Minibinder variants against a thioredoxin domain-containing protein

The target is a thioredoxin domain-containing protein from Acetobacteraceae.

Target sequence: MRSTALFRTLLLATALTVSVAGVAQTAAAQTSTAPAAAALPVPQIGSAPITAVAHPYAEPESAHAAVDAAFAQARKTGRKVLIDFGANWCPDCRVLAGVLTHPAVSPWVEQTFEVVSVNVDHFNQNMDLAKKFGITIKAIPVALIVTPDGKVLNGDETLALGDARRMSGQAVVDKLAEWAKRS

Starting binder sequence: DEEDEDYDVLQKVAYMYNQGKEAKDFIEELFNNPEKVKEYIRKLKRLYKEGVISKKLLDKYLKFLKQ

Computed backbone of the complex, before any changes:
Amino acid sequence: MRSTALFRTLLLATALTVSVAGVAQTAAAQTSTAPAAAALPVPQIGSAPITAVAHPYAEPESAHAAVDAAFAQARKTGRKVLIDFGANWCPDCRVLAGVLTHPAVSPWVEQTFEVVSVNVDHFNQNMDLAKKFGITIKAIPVALIVTPDGKVLNGDETLALGDARRMSGQAVVDKLAEWAKRS
Amino acid sequence: DEEDEDYDVLQKVAYMYNQGKEAKDFIEELFNNPEKVKEYIRKLKRLYKEGVISKKLLDKYLKFLKQ
Repeated sequence: MRSTALFRTLLLATALTVSVAGVAQTAAAQTSTAPAAAALPVPQIGSAPITAVAHPYAEPESAHAAVDAAFAQARKTGRKVLIDFGANWCPDCRVLAGVLTHPAVSPWVEQTFEVVSVNVDHFNQNMDLAKKFGITIKAIPVALIVTPDGKVLNGDETLALGDARRMSGQAVVDKLAEWAKRS
Repeated sequence: DEEDEDYDVLQKVAYMYNQGKEAKDFIEELFNNPEKVKEYIRKLKRLYKEGVISKKLLDKYLKFLKQ
């Protein structure tokens, strides 16, 4: 931002050996009293190129714990949970992950959602996680937007991002923003 | 194009194979169209040649499609 802000940051870094500044970890804790960052506007990336992520999903065995953690965090933050069901062999899933992690998009995504990725492999792993929300997965990716207390907000459109390879990144972002406004 | 269609076929076959009863309509539609079954087999073999699926998975899906 301002050179003054960068200058202060550099002074704090050079004062790592100084005073209260053992603060690198305590400063993070103390910033918990700072005002919440202003809401970011919906990203405007148009048809910017998207780089697919090669391996966006962890091994299937970790999915239940990851979903539980995402909802626990969502209950603390009030953010909706974005559950991304997919698989690493799925090109649309890799493109969707590319949009979510794009540098112009990811700050907004992280401020708006608790994101969790669920590996369903070949429709033979973790299908029960979708069934808990009343969703039968017939194709991937499936994106669910869920409130911290478990209400599905986009049950009518869970496959809207299924052809991510044929969508602009802006179309993906706009759909997520639409779902984020629901209650 | 053709590579996009290959992945779509993989997705449909995986769904039909692993979800059985729930995929009944997809299965009936596919097997009522022998030319489409041949196309699916060709595309799965291409995905195997490209390293997208293992030999074990290919053989499993071919057995399903050739019944």

Every structure and every effect on binding described here comes from computation rather than experiment.

The first design makes the replacements Q11M/Y15D in helix 1 of the starting binder, which is the initial template, meaning the best design so far. Binder Gln11 rests against target Trp89, Phe123 and Ala139 and hydrogen bonds to the backbone of Ile140, while binder Tyr15 lies against target Phe123 and Lys138. The pair is predicted to weaken binding greatly, and the template stays. No reliable bound arrangement emerges. Methionine cannot hydrogen bond as an amide does, and aspartate puts a charge where a ring was, so either could be responsible.

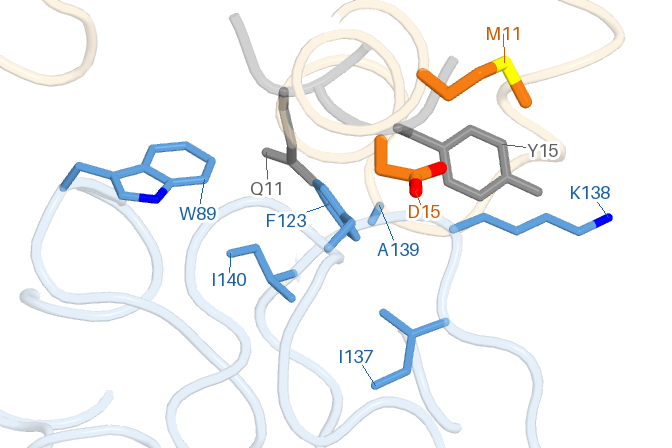
Q11M/Y15D is laid onto the earlier design's pose, with old side chains in gray, new ones in orange, and target Trp89, Phe123, Ile137, Lys138, Ala139 and Ile140 in blue. Dashes in these pictures mark polar contacts in a single prediction; only those that persist from model to model count as bonds in the text.

Y15D/E22Y/L57T spans three binder helices. Besides Tyr15, it replaces Glu22 in helix 2, which forms a salt bridge with target Lys131, and Leu57 in helix 4, which touches target His122. This design underperforms the template by a wide margin in silico and is dropped. Its position on the target is uncertain. Y15D is common to both designs so far, which makes it a suspect, but the loss of the acid or the leucine may also count.

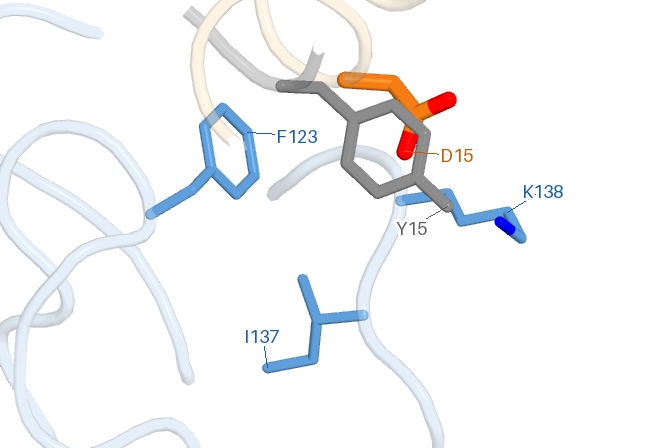
Y15D is shown with target Phe123, Ile137 and Lys138.

Y7T/Y61I exchanges two binder tyrosines for branched side chains. Tyr7 in helix 1 leans on target Pro91, and Tyr61 in helix 4 only grazes target His122. The combination is computed to be highly unfavorable, leaving the template as it is. There is no dependable model of the complex to explain why. Threonine tends to suit helices poorly and Tyr61 may support the binder's own fold, but both ideas are conjecture.

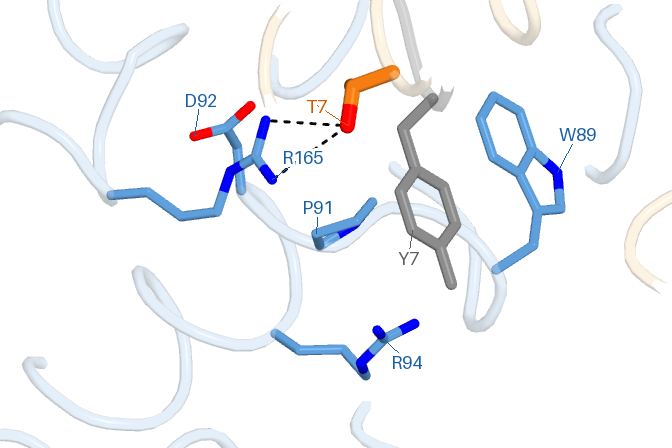
Y7T appears among target Trp89, Pro91, Asp92, Arg94 and Arg165.

F26D replaces a helix 2 phenylalanine that has no consistent contact with the target. It is predicted to strengthen binding, and this design becomes the template. Asp26 forms a salt bridge with target Lys138, and binder Tyr15 now also reaches target Ile137. In helix 1, Asp4 stops packing against target Arg165, and Asp8 loses both its salt bridge to that arginine and its close approach to the like-charged target Asp92. The benefit probably comes from an idle position engaging Lys138, though a charge need not be the only way to do so.

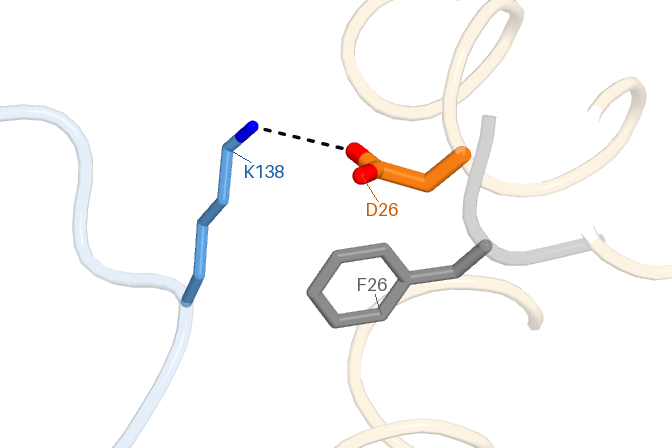
F26D is drawn beside target Lys138.

Y15F/N18S removes a hydroxyl from one helix 1 residue and shortens another. Tyr15 contacts target Phe123, Ile137 and Lys138, while Asn18 hydrogen bonds to the backbone of target His122 and touches Asn124. The design outperforms the template in silico, and both replacements are carried forward. Phe15 keeps the tyrosine's partners and adds target Thr136, and Ser18 keeps the asparagine's and adds target Phe123. Binder Tyr7 also meets target Trp89, and binder Gln19 gains a hydrogen bond to target Lys131. The trimmed side chains may let the helix settle closer to the target's loops, although neither can be credited alone.

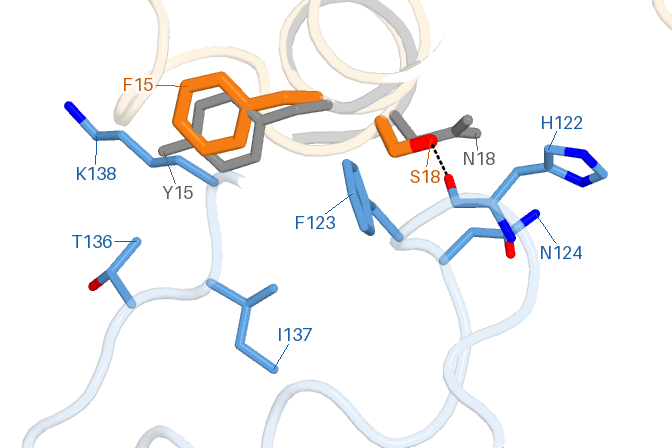
Y15F/N18S is shown with target His122, Phe123, Asn124, Thr136, Ile137 and Lys138.

A14S/F15Q makes two neighbors in helix 1 more polar. Ala14 sits against target His122 and Phe123, and Phe15 lies between target Phe123 and the stretch from Thr136 to Lys138. These replacements are predicted to destabilize the complex severely and are not kept. Ser14 retains the alanine's contacts, but Gln15 loses Thr136 and Ile137. Among other shifts, binder Gln19 gives up its hydrogen bond to the backbone of target Phe123. The contacts point to position 15, where a flexible amide is probably a poor substitute for a broad nonpolar ring.

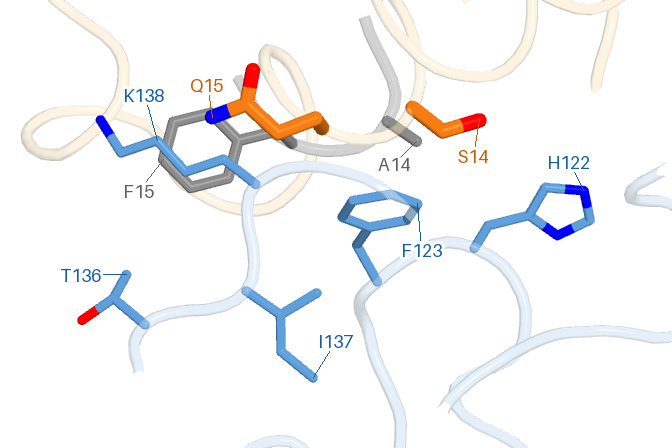
A14S/F15Q appears with target His122, Phe123, Thr136, Ile137 and Lys138.

E22K reverses the charge of the helix 2 glutamate that pairs with target Lys131. The replacement is computed to be unfavorable, so the template keeps Glu22. Lys22 places a positive charge near Lys131, and the hydrogen bond from binder Gln19 to that lysine disappears, as does the contact of binder Tyr7 with target Trp89. Turning an attraction into a repulsion is the likely cost.

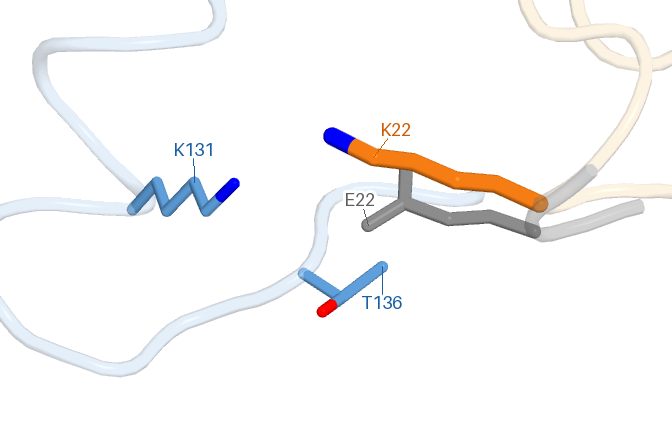
E22K is drawn with target Lys131 and Thr136.

L10V/Q11G shrinks two residues in the middle of helix 1. Leu10 rests on target Trp89, which binder Gln11 also touches while hydrogen bonding to the backbone of target Ile140. In silico this design falls far short of the template and is set aside. It cannot be placed on the target with confidence. Glycine removes the glutamine's side chain altogether, and both new residues favor helices less than the old ones, so contacts and helix stability may suffer together.

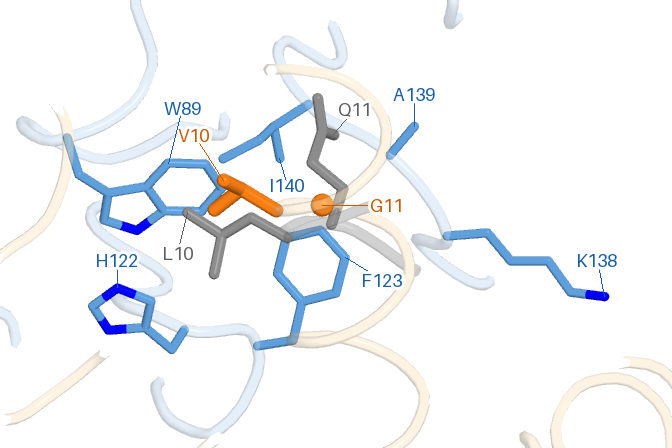
L10V/Q11G is shown with target Trp89, His122, Phe123, Lys138, Ala139 and Ile140.

F15W/E22W/L57S changes the binder ring beside target Phe123, the acid paired with target Lys131 and the leucine against target His122. Together they are predicted to weaken binding sharply, and none is retained. Trp15 still touches Phe123 and Lys138 and hydrogen bonds to the backbone of target Ile137, but no longer packs against Thr136 or Ile137. Neither Trp22 nor Ser57 holds a lasting contact, and binder Gln19 loses target Met127 and Lys131. The new hydrogen bond seems too little to offset losses at several sites.

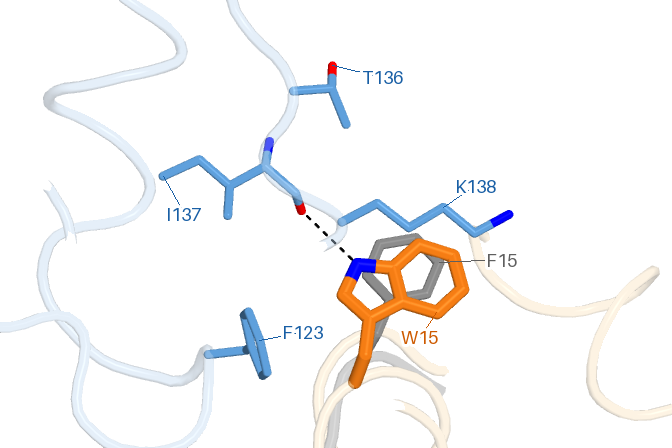
F15W appears beside target Phe123, Thr136, Ile137 and Lys138.

Y7N/A14S/E50K alters helices 1 and 3. Tyr7 contacts target Trp89 and Pro91, Ala14 contacts target His122 and Phe123, and Glu50 has no regular partner on the target. The combination is predicted to stabilize the complex, and all three replacements enter the template. Asn7 keeps only Pro91, Ser14 matches the alanine's contacts, Lys50 finds no partner, and binder Gln11 loses target Ala139. These contacts do not explain the gain. Serine is evidently acceptable at position 14, which adds to the suspicion that F15Q drove the earlier A14S/F15Q result.

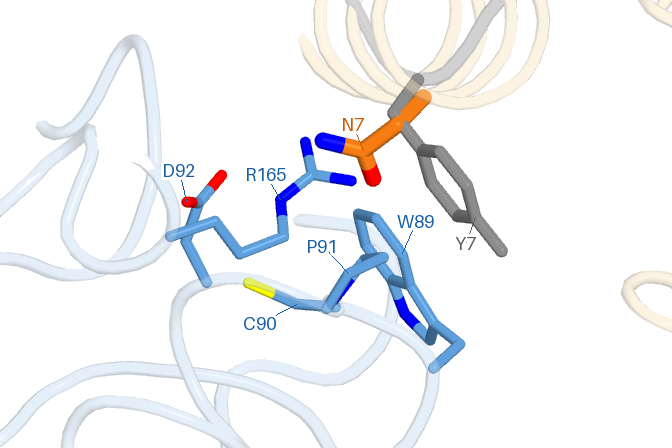
Y7N is drawn with target Trp89, Cys90, Pro91, Asp92 and Arg165.

D4Q/S14E removes one acid from helix 1 and adds another. Asp4 forms salt bridges with target Arg165 and Arg166, and Ser14 sits against target His122 and Phe123. The pair is computed to be strongly unfavorable and is left behind. Gln4 only brushes the arginines and target Asp163. Glu14 adds contact with target Trp89 and a hydrogen bond to His122, but binder Ser18 loses its bond to the His122 backbone and its contact with target Asn124, and binder Phe15 loses target Ile137. The longer side chain may displace its neighbors, compounding the loss of the salt bridges.

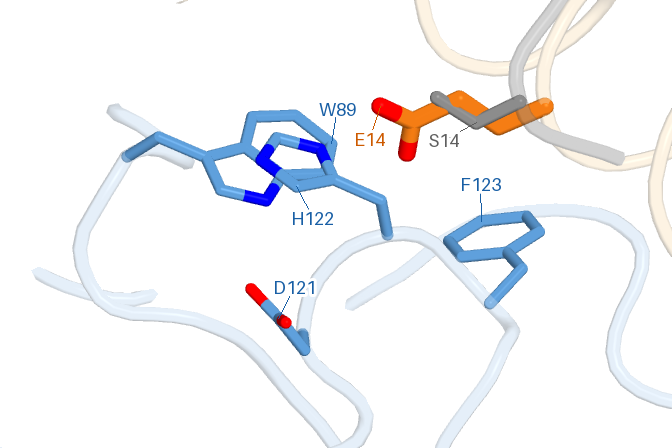
S14E is shown among target Trp89, Asp121, His122 and Phe123.

D26W puts a large aromatic residue in place of the helix 2 aspartate paired with target Lys138. Predicted binding is essentially unchanged, and the template keeps Asp26. Trp26 lies against the same lysine. A lysine offers a hydrocarbon stem as well as a charged tip, so this packing plausibly makes up for the salt bridge. A ring alone appears insufficient, since the original Phe26 makes no consistent contact.

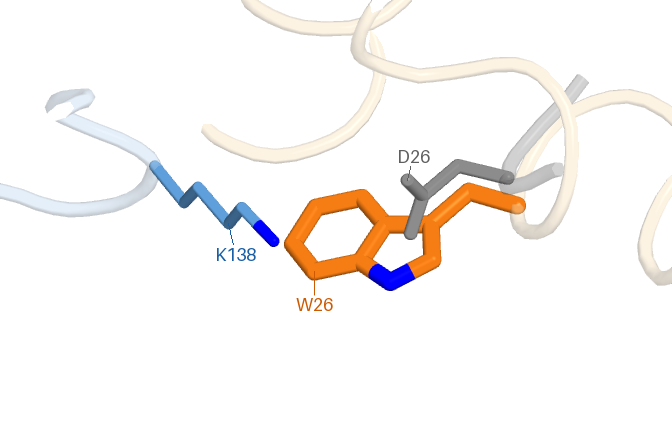
D26W appears next to target Lys138.

F15V substitutes a smaller nonpolar side chain for the helix 1 ring that touches target Phe123, Thr136, Ile137 and Lys138. The design underperforms in silico, so Phe15 stays. Val15 reaches only Phe123 and Lys138. Binder Ser18 moves its hydrogen bond from the backbone of target His122 to that of Phe123, and binder Gln19 loses target Met127 and Lys131. This single replacement suggests that the site needs the ring's reach and shape as well as its nonpolar character.

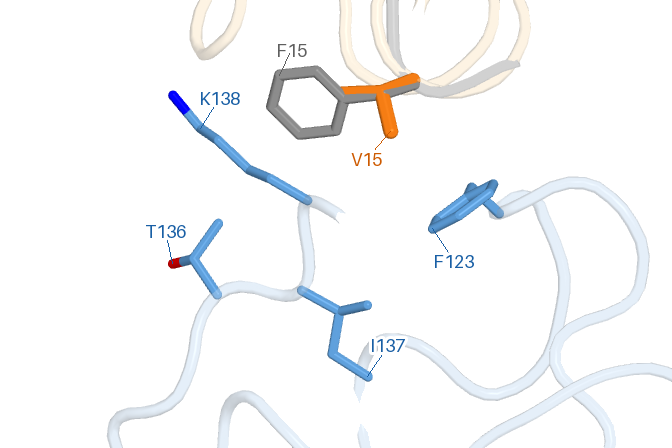
F15V is drawn with target Phe123, Thr136, Ile137 and Lys138.

Q11E swaps a helix 1 amide for an acid of nearly the same shape. In the template, Gln11 touches target Trp89 and Phe123 and hydrogen bonds to the Ile140 backbone. The replacement is predicted to weaken binding and is not adopted. Glu11 preserves those contacts and adds target Ala139. Elsewhere, binder Asp4 and Asp8 gain contacts with target Arg165, but binder Phe15, Gln19 and Asp26 lose theirs with target Ile137, Lys131 and Lys138, respectively. Shielding a charge from water between aromatic rings is probably costly even when the side chain fits.

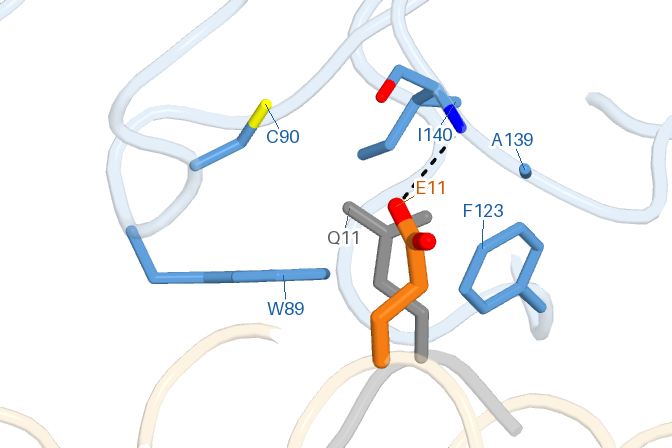
Q11E is shown with target Trp89, Cys90, Phe123, Ala139 and Ile140.

D4F/S18D acts near both ends of helix 1. Asp4 pairs with target Arg165 and Arg166, while Ser18 bonds to the backbone of target His122 and touches Phe123 and Asn124. The design is predicted to destabilize the complex, and the template stands. Phe4 lies against target Pro91, Asp92 and Arg165, and binder Glu3 gains a salt bridge with target Arg94. Asp18, however, keeps only Asn124, and binder Asp26 loses its pairing with target Lys138. The new contacts apparently do not repay the lost polar interactions, though the two replacements cannot be judged separately.

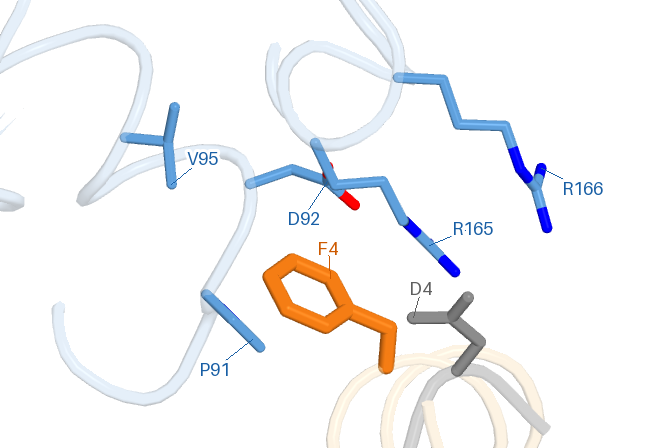
D4F appears with target Pro91, Asp92, Val95, Arg165 and Arg166.

The best design overall is the starting binder with Y7N/A14S/Y15F/N18S/F26D/E50K. It far outperforms the start in silico, and its interface is predicted with confidence.

Final binder sequence: DEEDEDNDVLQKVSFMYSQGKEAKDDIEELFNNPEKVKEYIRKLKRLYKKGVISKKLLDKYLKFLKQ

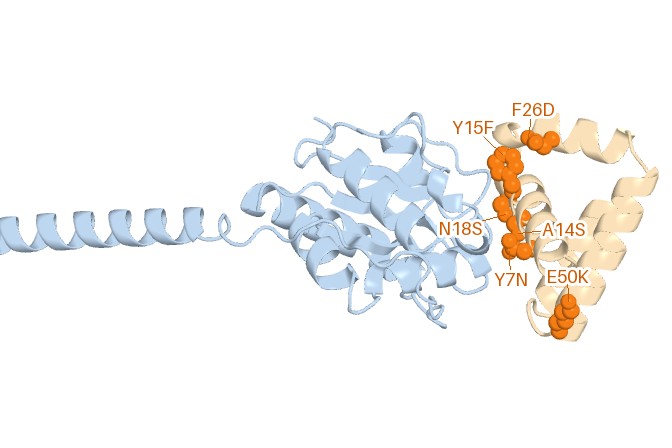
The whole final complex is shown with the target in pale blue, the binder in pale orange, and the side chains that differ from the start as orange spheres.

The predictions favor a binder that lays helix 1 across target Trp89, Phe123 and the loop from Thr136 to Ile140. At its center they prefer a neutral glutamine at binder position 11, bonded to the Ile140 backbone, and a phenylalanine at 15 that spans from Phe123 to that loop. Small residues suit binder positions 14 and 18, with Ser18 bonding to the backbone of target His122. Binder Leu10 and Leu57 cover target Trp89 and His122, though neither is tested alone, and binder Gln19 links target Phe123, Met127 and Lys131. Binder position 7 does not need a ring to meet target Pro91.

Around this center, the predictions favor binder acids facing the target's basic residues: Asp4 for Arg165 and Arg166, Glu22 for Lys131, and Asp26 for Lys138, where tryptophan does about as well. Single replacements argue against an acid at 11, valine at 15 and a positive charge at 22. Combined replacements argue, less directly, against methionine or glycine at 11, polar residues or tryptophan at 15, acids at 14 or 18, and giving up the acid at 4.